Mutational analysis of a minibinder against 5-formyltetrahydrofolate cyclo-ligase

The target is 5-formyltetrahydrofolate cyclo-ligase from Actinomycetota.

Target sequence: MGQSEEKSALRTRYRHERNERYMEHSFQFLATSPEISQAKIIASYMSYGDEPDTSSLNTALIKAGKILLLPRINGDQLDWVKWDGSKSSLVAKKKILEPAGDVFNDLATIDVVIVPALRIDRSGYRLGQGGGYYDRALPKLRAWSIGLIHPDEISSEDLPRQEWDQPLNAAATPDLVLRFRR

Starting binder sequence: DPNIIAQVADPALFIKRVRGRGRRFKRGLRKLKRQIKNASSGKKKKELKQKYKNLKESFNNFIQLVGAAPPDMLQFPDLAPDFLQAYADLKS

The predicted pose of the binder on its target:
């Protein structure tokens, strides 16, 4: 079985396992973690479905005066767009809410990127939903990267990966922040 | 794992969640083991055995991750005995 087929099979299994155990949890505590507390410009995401919930975290970051960026799909790429916290500045596109506004182009100034994942392994490699958007977006950033997952979604086995894939700096469950030493 | 540094989000809440999650995982494993014994078809039994294996791997991984937290928890001497008991119970 090739890596693409292996990834697809794993995603199907992991989505099913998540659906059976999904519970909403807050990640608001991350707002006071050292890396995020020191950051000025933070790329986050607008959670939907059974993704790890960023609503209270994003609200806390805006209240703390951070510049919060959210992703907007542009073809097979992600644009990053500043969000002021107002629901009126979000536009529904299929199942997701995307920020209206100008594209933020100064990618090197982004201090932290917060990403969703289905699983993160013990080396910091992420398995996402399969669209490849974060796989293409993350190499363009110099940000400290942290993936959000539900409890028990750290993989005990190595996830399939390509030579050029970059691991995350950290993973968070509602109970733990795991920092990967490299 | 020497390459992972674990930080506890909230020490008291962490201990509570370790205890609850441990009990839930153990109950889930026992329930699946009974369902496997009672399965009426080989296909259903095979599906349940895979679920059991996956849940057991998840549980063992959780034990290992909790085991990475002791240095952080030992900084809380009023909570350390409760944490050590919760961790011992998890492994039993």
């Amino acid at each position: 079985m090739g890596q693409s087929e292996e990834k697809s099979a794993l995603r199907t299994r992991y989505r099913h396992e998540r659906n059976e155990r999904y519970m909403e949890h807050s990640f608001q505590f991350l707002a006071t973690s050292p890396e995020i507390s020191q950051a000025k410009i933070i790329a986050s995401y607008m959670s939907y479905g059974d993704e790890p919930d960023t609503s209270s975290l994003n609200t806390a970051l805006i209240k703390a005066g951070k510049i919060l960026l959210l992703p907007r799909i542009n073809g097979d790429q992600l644009d990053w767009v500043k969000w002021d916290g107002s629901k009126s500045s979000l536009v529904a596109k299929k199942k997701i809410l995307e920020p209206a506004g100008d594209v933020f182009n100064d990618l090197a100034t982004i201090d932290v990127v917060i990403v969703p994942a289905l699983r993160i392994d013990r080396s910091g490699y992420r398995l996402g939903q399969g669209g490849g958007y974060y796989d293409r977006a993350l190499p363009k950033l110099r940000a400290w990267s942290i993936g959000l997952i539900h409890p028990d979604e750290i993989s005990s086995e190595d996830l399939p990966r390509q030579e050029w894939d970059q691991p995350l700096n950290a993973a968070a469950t509602p109970d733990l922040v795991l920092r990967f030493r490299r | 794992d020497p390459n992972i540094i674990a930080q506890v989000a909230d020490p008291a809440l962490f201990i509570k969640r370790v205890r609850g999650r441990g009990r839930r995982f153990k109950r889930g494993l026992r329930k699946l083991k009974r369902q496997i014994k009672n399965a009426s078809s080989g296909k259903k039994k095979k599906e349940l055995k895979q679920k059991y294996k996956n849940l057991k791997e998840s549980f063992n991984n959780f034990i290992q991750l909790v085991g990475a937290a002791p240095p952080d928890m030992l900084q809380f001497p009023d909570l350390a005995p409760d944490f050590l008991q919760a961790y011992a119970d998890l492994k039993s």

No binding was measured; all structures and outcomes described here are computed predictions.

(1) V8A/F62M alters the starting binder, which is the first baseline. Val8, on the binder's strand, grazes target Asp175 and Leu176, and Phe62, on helix 2, grazes target Asp152. The predicted verdict is a roughly equivalent binder, and the baseline stands. Ala8 and Met62 make the same marginal contacts, suggesting that neither original side chain contributes much here.

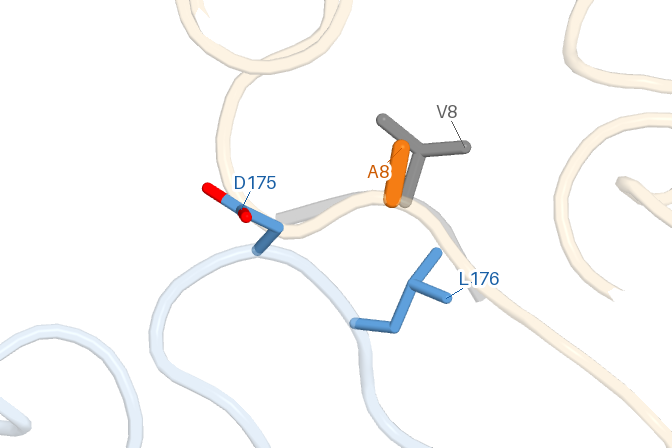
V8A beside target Asp175 and Leu176, with the old side chain in gray, the new one in orange and target residues in blue. In every panel, a dashed line is a polar contact in that particular model; the discussion ignores those that don't recur across predictions.

(2) R21Y/N61V changes both binder helices. On helix 1, Arg21 lies against target Pro151 and forms a salt bridge with Asp175; on helix 2, Asn61 contacts target Ser156 and hydrogen-bonds to Arg122 and the Ile154 backbone. The predicted change in binding is an increase, and this mutant becomes the baseline. Tyr21 keeps the Pro151 contact and hydrogen-bonds to target His25, which binder Arg17 now also touches. Val61 rests on Ile154 and Ser156 without hydrogen bonds. A ring with a polar tip plausibly suits the proline and histidine, but neither mutation can be credited alone.

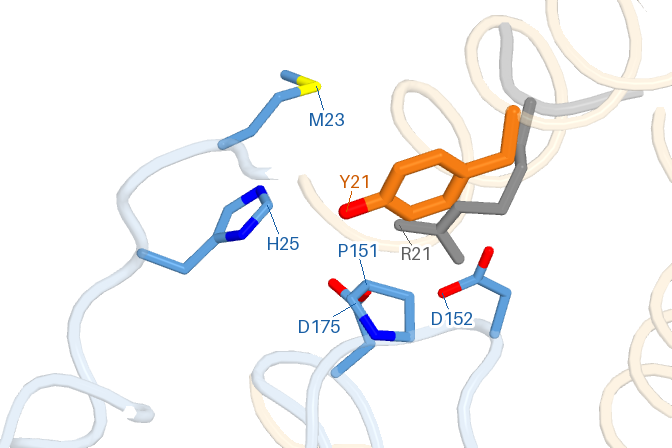
R21Y with target Met23, His25, Pro151, Asp152 and Asp175.

(3) I4V/Y21Q replaces strand residue Ile4, which lies against target Arg122, Leu178 and Phe180, and Tyr21, the partner of target His25 and Pro151. Adding the pair is predicted to make binding much weaker, and it is discarded. Val4 no longer reaches Arg122, and Gln21 only brushes target Asp152, although binder Arg24 gains a hydrogen bond to the backbone of target Arg21. Lost packing at either site could be responsible.

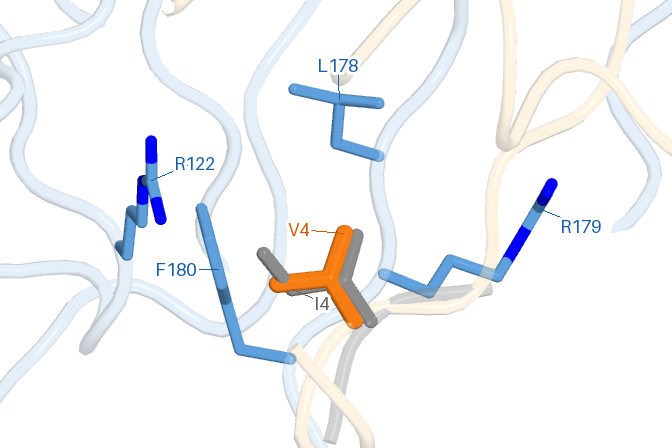
I4V with target Arg122, Leu178, Arg179 and Phe180.

(4) Q7L affects a binder strand residue that pairs backbone to backbone with target Val177 and also hydrogen-bonds to Arg179. With Q7L, the binder is expected to bind far less tightly, so Gln7 stays. The mutant cannot be placed reliably on the target. A leucine side chain cannot hydrogen-bond to arginine, which may account for part of the loss.

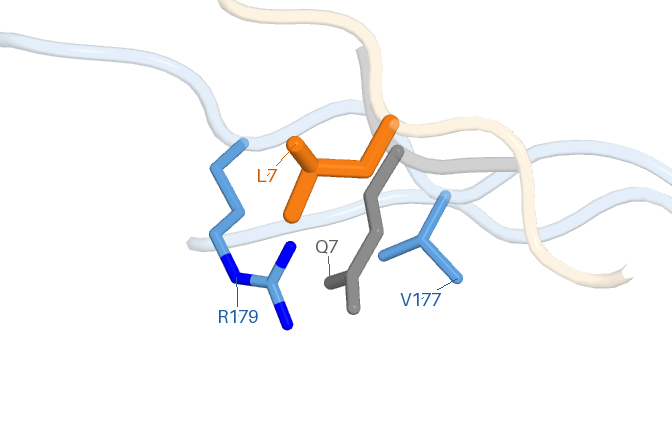
Q7L with target Val177 and Arg179.

(5) R17K/L65Y replaces Arg17 of helix 1, which touches target His25 and forms a salt bridge with Asp175, and Leu65 of helix 2, which contacts target Ile154 and Leu178. The computed verdict is an impaired binder, and neither mutation is kept. Lys17 preserves the salt bridge but loses His25. Tyr65 instead meets target Pro151, Thr173 and Leu176, hydrogen-bonding to Thr173 and Asp175. Meanwhile, binder Asn54 loses target Arg13, and Val61 loses Ile154 and Ser156. The larger ring may displace helix 2, though its effect is not separated from that of the lysine.

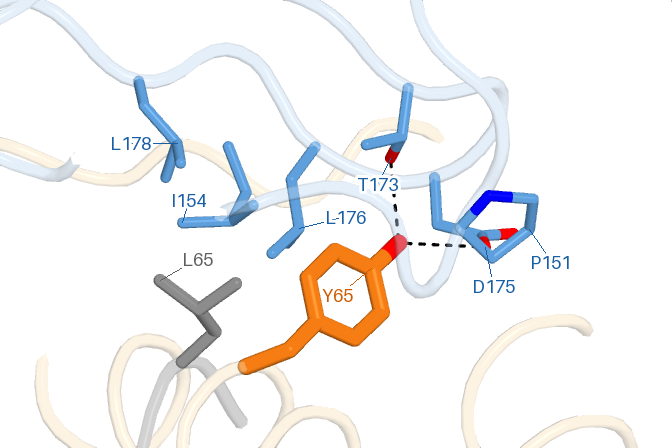
L65Y among target Pro151, Ile154, Thr173, Asp175, Leu176 and Leu178.

(6) L55P falls within binder helix 2, where Leu55 makes only glancing contact with target Arg21. Predicted binding shows a large decrease, and the baseline is unchanged. No dependable bound arrangement emerges. Proline lacks the backbone amide hydrogen that a helix relies on, so a distorted helix is a likelier cause than the loss of so slight a contact.

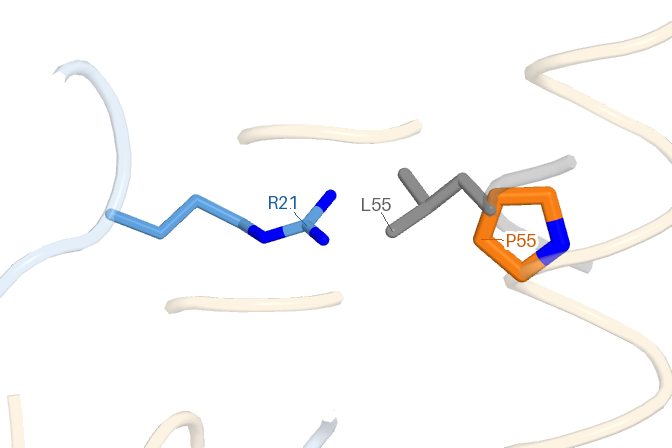
L55P near target Arg21, with the mutant laid onto the baseline's pose.

(7) Q7F/V61L changes the strand's Gln7, hydrogen-bonded to target Val177 and Arg179, and Val61 of helix 2, seated on target Ile154 and Ser156. Adding these mutations is expected to make binding much weaker, and both are dropped. Phe7 retains the backbone pairing but not the bond to Arg179, while Leu61 extends its contacts to target Ser155. Binder Ala9 and Arg17 lose their packing against target Asp175 and His25, respectively. The resemblance to Q7L suggests that a bulky nonpolar residue suits position 7 poorly, although Leu61 may contribute.

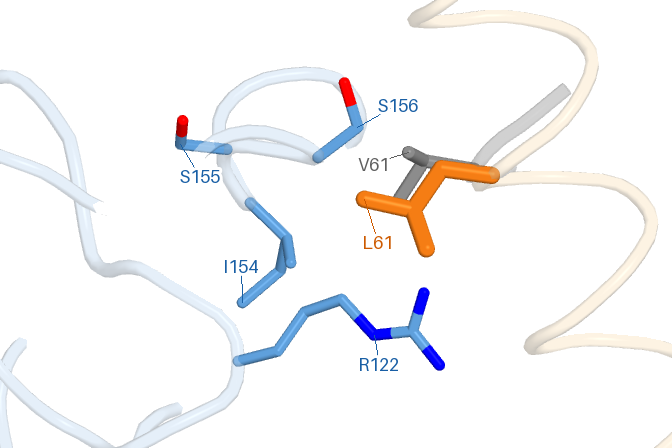
V61L with target Arg122, Ile154, Ser155 and Ser156.

(8) F25I replaces a ring on binder helix 1 that rests against target Asp152. With F25I, the binder is expected to bind less tightly, and Phe25 is retained. Ile25 has no persistent contact with the target, and the hydrogen bond from binder Tyr21 to target His25 disappears. The phenylalanine probably provides reach and may also help orient Tyr21, one helical turn away.

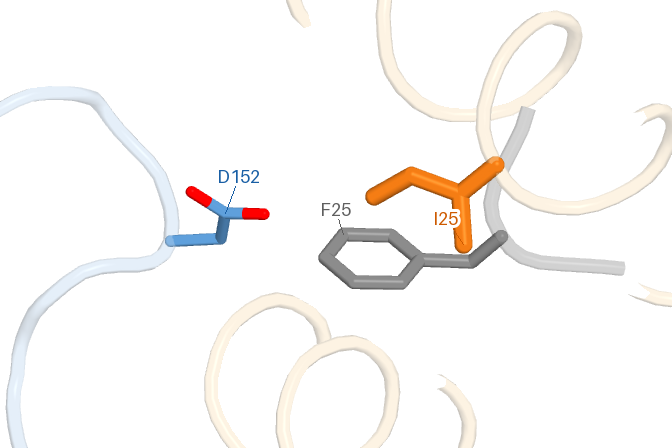
F25I beside target Asp152.

(9) V8F alters the binder strand where Val8 lightly touches target Asp175 and Leu176. The predicted verdict is a severely impaired binder, which is not carried forward. Its position on the target is too uncertain to assign contacts. Since alanine is tolerated in mutant 1, the likely problem is size: a ring may crowd the neighbouring strand pairing.

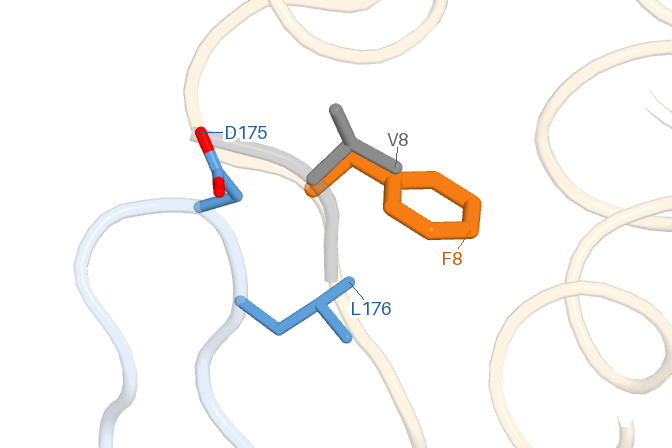
V8F with target Asp175 and Leu176.

(10) F14L changes a residue of binder helix 1 that lies across target Asp175 and Leu176. The modelled change in binding is a decrease, so Phe14 remains. Leu14 touches Asp175 but not Leu176, and binder Tyr21 again loses its hydrogen bond to target His25. The broader aromatic side chain seems to cover the target leucine and steady helix 1.

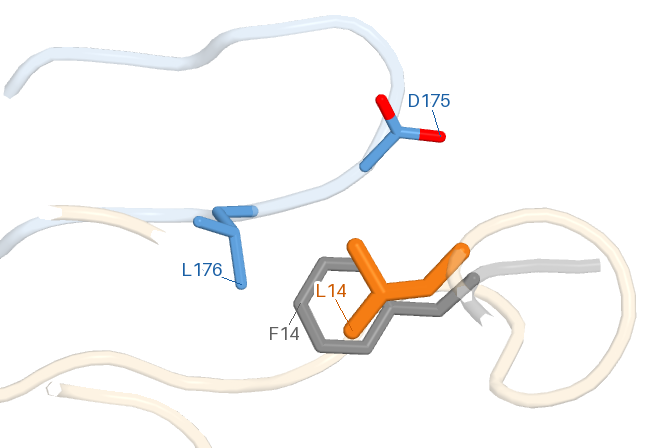
F14L with target Asp175 and Leu176.

(11) V8Y returns to the strand valine that skims target Asp175 and Leu176. Adding V8Y is predicted to make binding far weaker, and Val8 is kept. As with phenylalanine, no reliable complex is obtained. The hydroxyl offers no rescue, consistent with a limit on bulk at this position.

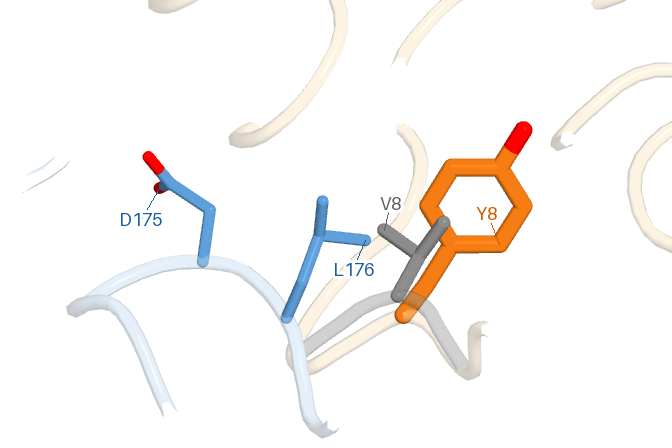
V8Y beside target Asp175 and Leu176.

(12) L65F replaces the helix 2 leucine that sits against target Ile154 and Leu178. With L65F, the binder is expected to bind much less tightly, and the baseline stands. Phe65 touches the same residues, so the contacts do not explain the result. Together with mutant 5, it suggests that an aromatic ring fits this site less well than leucine.

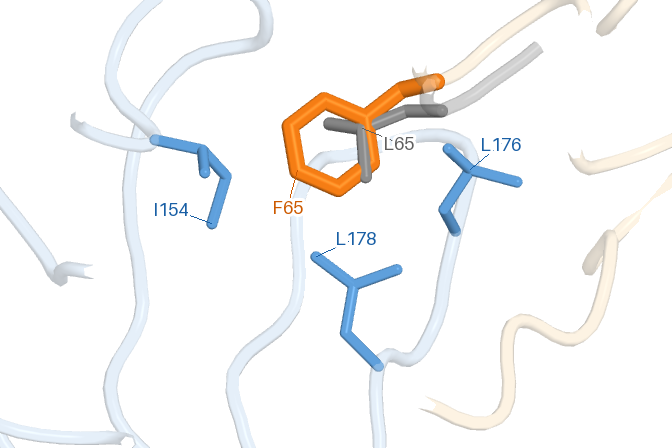
L65F with target Ile154, Leu176 and Leu178.

(13) A68F lies farther along binder helix 2, where Ala68 has no lasting contact with the target. The computed verdict is a greatly improved binder, which becomes the baseline. Phe68 reaches target Leu178, already contacted by binder Ile4 and Leu65, and probably extends a hydrophobic cluster around it. Binder Ser58 and Val61 gain contact with target Asp152, and binder Arg24 hydrogen-bonds to the backbone of target Arg21. Val61 leaves target Ser156, and binder Glu57 is no longer close to the like charge of target Glu157. Some of the benefit may therefore come from a reseating of the helix.

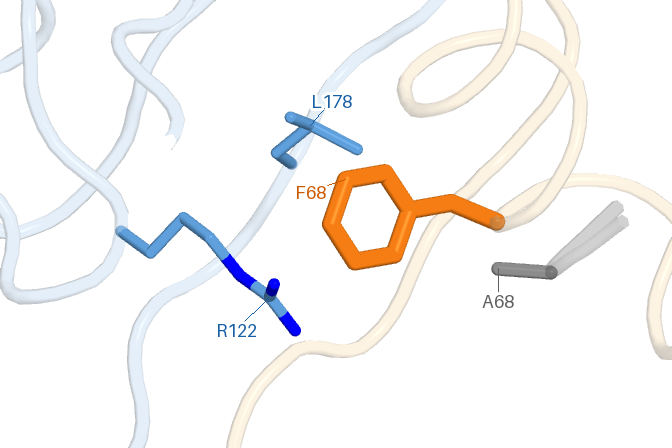
A68F with target Arg122 and Leu178.

(14) D1T/V8Y changes the binder's N-terminal Asp1, which forms a salt bridge with target Arg122, and strand residue Val8, which now rests on target Leu176. Predicted binding decreases sharply, and neither mutation is adopted. Thr1 only brushes target Ser123, while Tyr8 still contacts Leu176. Binder Pro2 gains contacts with target Ser123, Phe180 and Arg182, but binder Tyr21, Glu57 and Ser58 lose interactions with target Met23, Arg13 and Asp152, respectively. Given mutant 11, Tyr8 is a likely cause; the cost of removing the Asp1 salt bridge is unresolved.

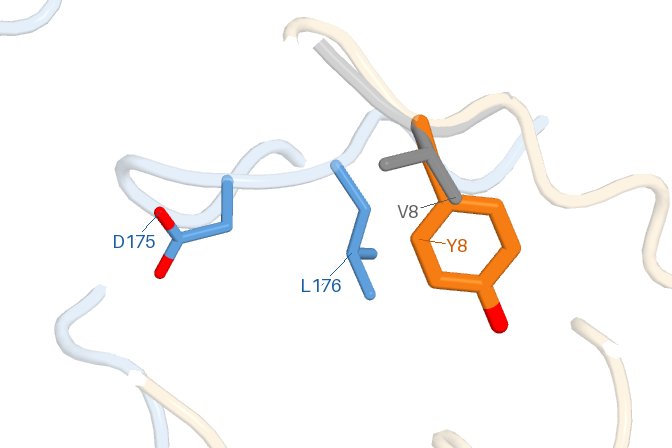
V8Y in the double mutant, with target Asp175 and Leu176.

(15) Q7G removes the side chain of the strand glutamine that bonds to target Val177 and Arg179. Adding Q7G is predicted to make binding weaker, and Gln7 is retained. Gly7 still pairs with the Val177 backbone, but the Arg179 hydrogen bond is gone, as is the bond from binder Arg24 to target Arg21. Every replacement at position 7 lacks the side-chain amide, which suggests that backbone pairing is only part of this residue's role.

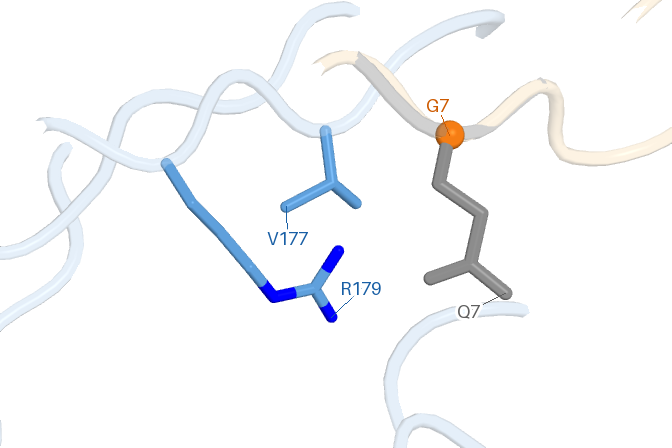
Q7G with target Val177 and Arg179.

(16) V61N restores the starting residue on helix 2, where Val61 now contacts target Asp152 and Ile154. With V61N, the binder is expected to bind more tightly, and the mutant becomes the baseline. Asn61 keeps those contacts and hydrogen-bonds to the backbones of target Asp152 and Ser156 and to the Ser156 side chain. Binder Phe62 gains contact with Asp152 and Gln64 bonds to the Ile154 backbone, while Ala9 loses its packing against target Asp175. An amide plausibly suits these polar groups better than valine does. The gain in mutant 2 may thus have come from Tyr21, although Phe68 could have changed the preference at position 61.

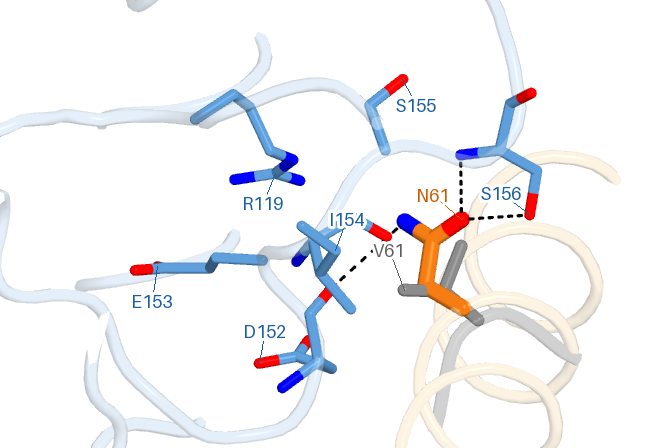
V61N with target Arg119 and the stretch from Asp152 to Ser156.

The best design overall is mutant 16, which differs from the start by R21Y/A68F. It is predicted to bind far better than the starting binder, and its interface is modelled with confidence.

Final binder sequence: DPNIIAQVADPALFIKRVRGYGRRFKRGLRKLKRQIKNASSGKKKKELKQKYKNLKESFNNFIQLVGFAPPDMLQFPDLAPDFLQAYADLKS

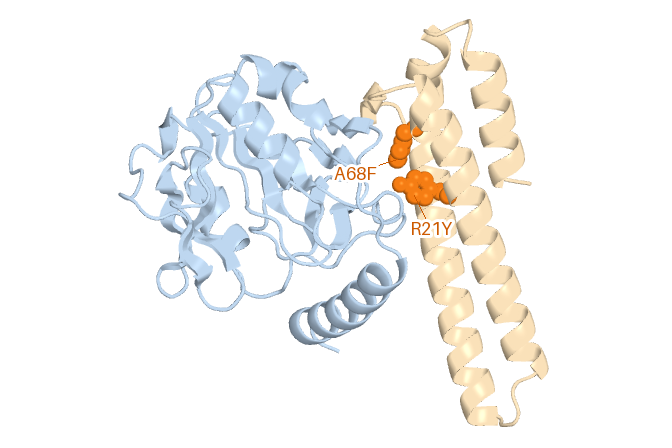
The final complex, with the target in pale blue, the binder in pale orange and side chains that differ from the start as orange spheres.

Against this target, the predictions favor a binder strand that pairs with the target's backbone, supported by two helices. Binder Asn3, Ile5, Gln7 and Ala9 make backbone hydrogen bonds to target Arg181, Arg179, Val177 and Asp175, respectively. Position 7 does best with glutamine, whose amide reaches Arg179, and position 8 with a small side chain such as valine or alanine. Target Leu178 anchors a hydrophobic group of binder residues: aliphatic Ile4 and Leu65, and aromatic Phe68, the source of the largest predicted gain.

On binder helix 1, the predictions favor aromatic residues: Phe14 against target Leu176, Tyr21 against His25 and Pro151, and Phe25 against Asp152. Binder Arg17 supplies a salt bridge to target Asp175, although positions 4, 17 and 21 are varied only in double mutants. On helix 2, with Phe68 present, position 61 prefers a hydrogen-bonding asparagine to valine. The changes to avoid are aromatic rings at binder positions 8 and 65, nonpolar residues or glycine at 7, aliphatic replacements at 14 and 25, and proline within helix 2.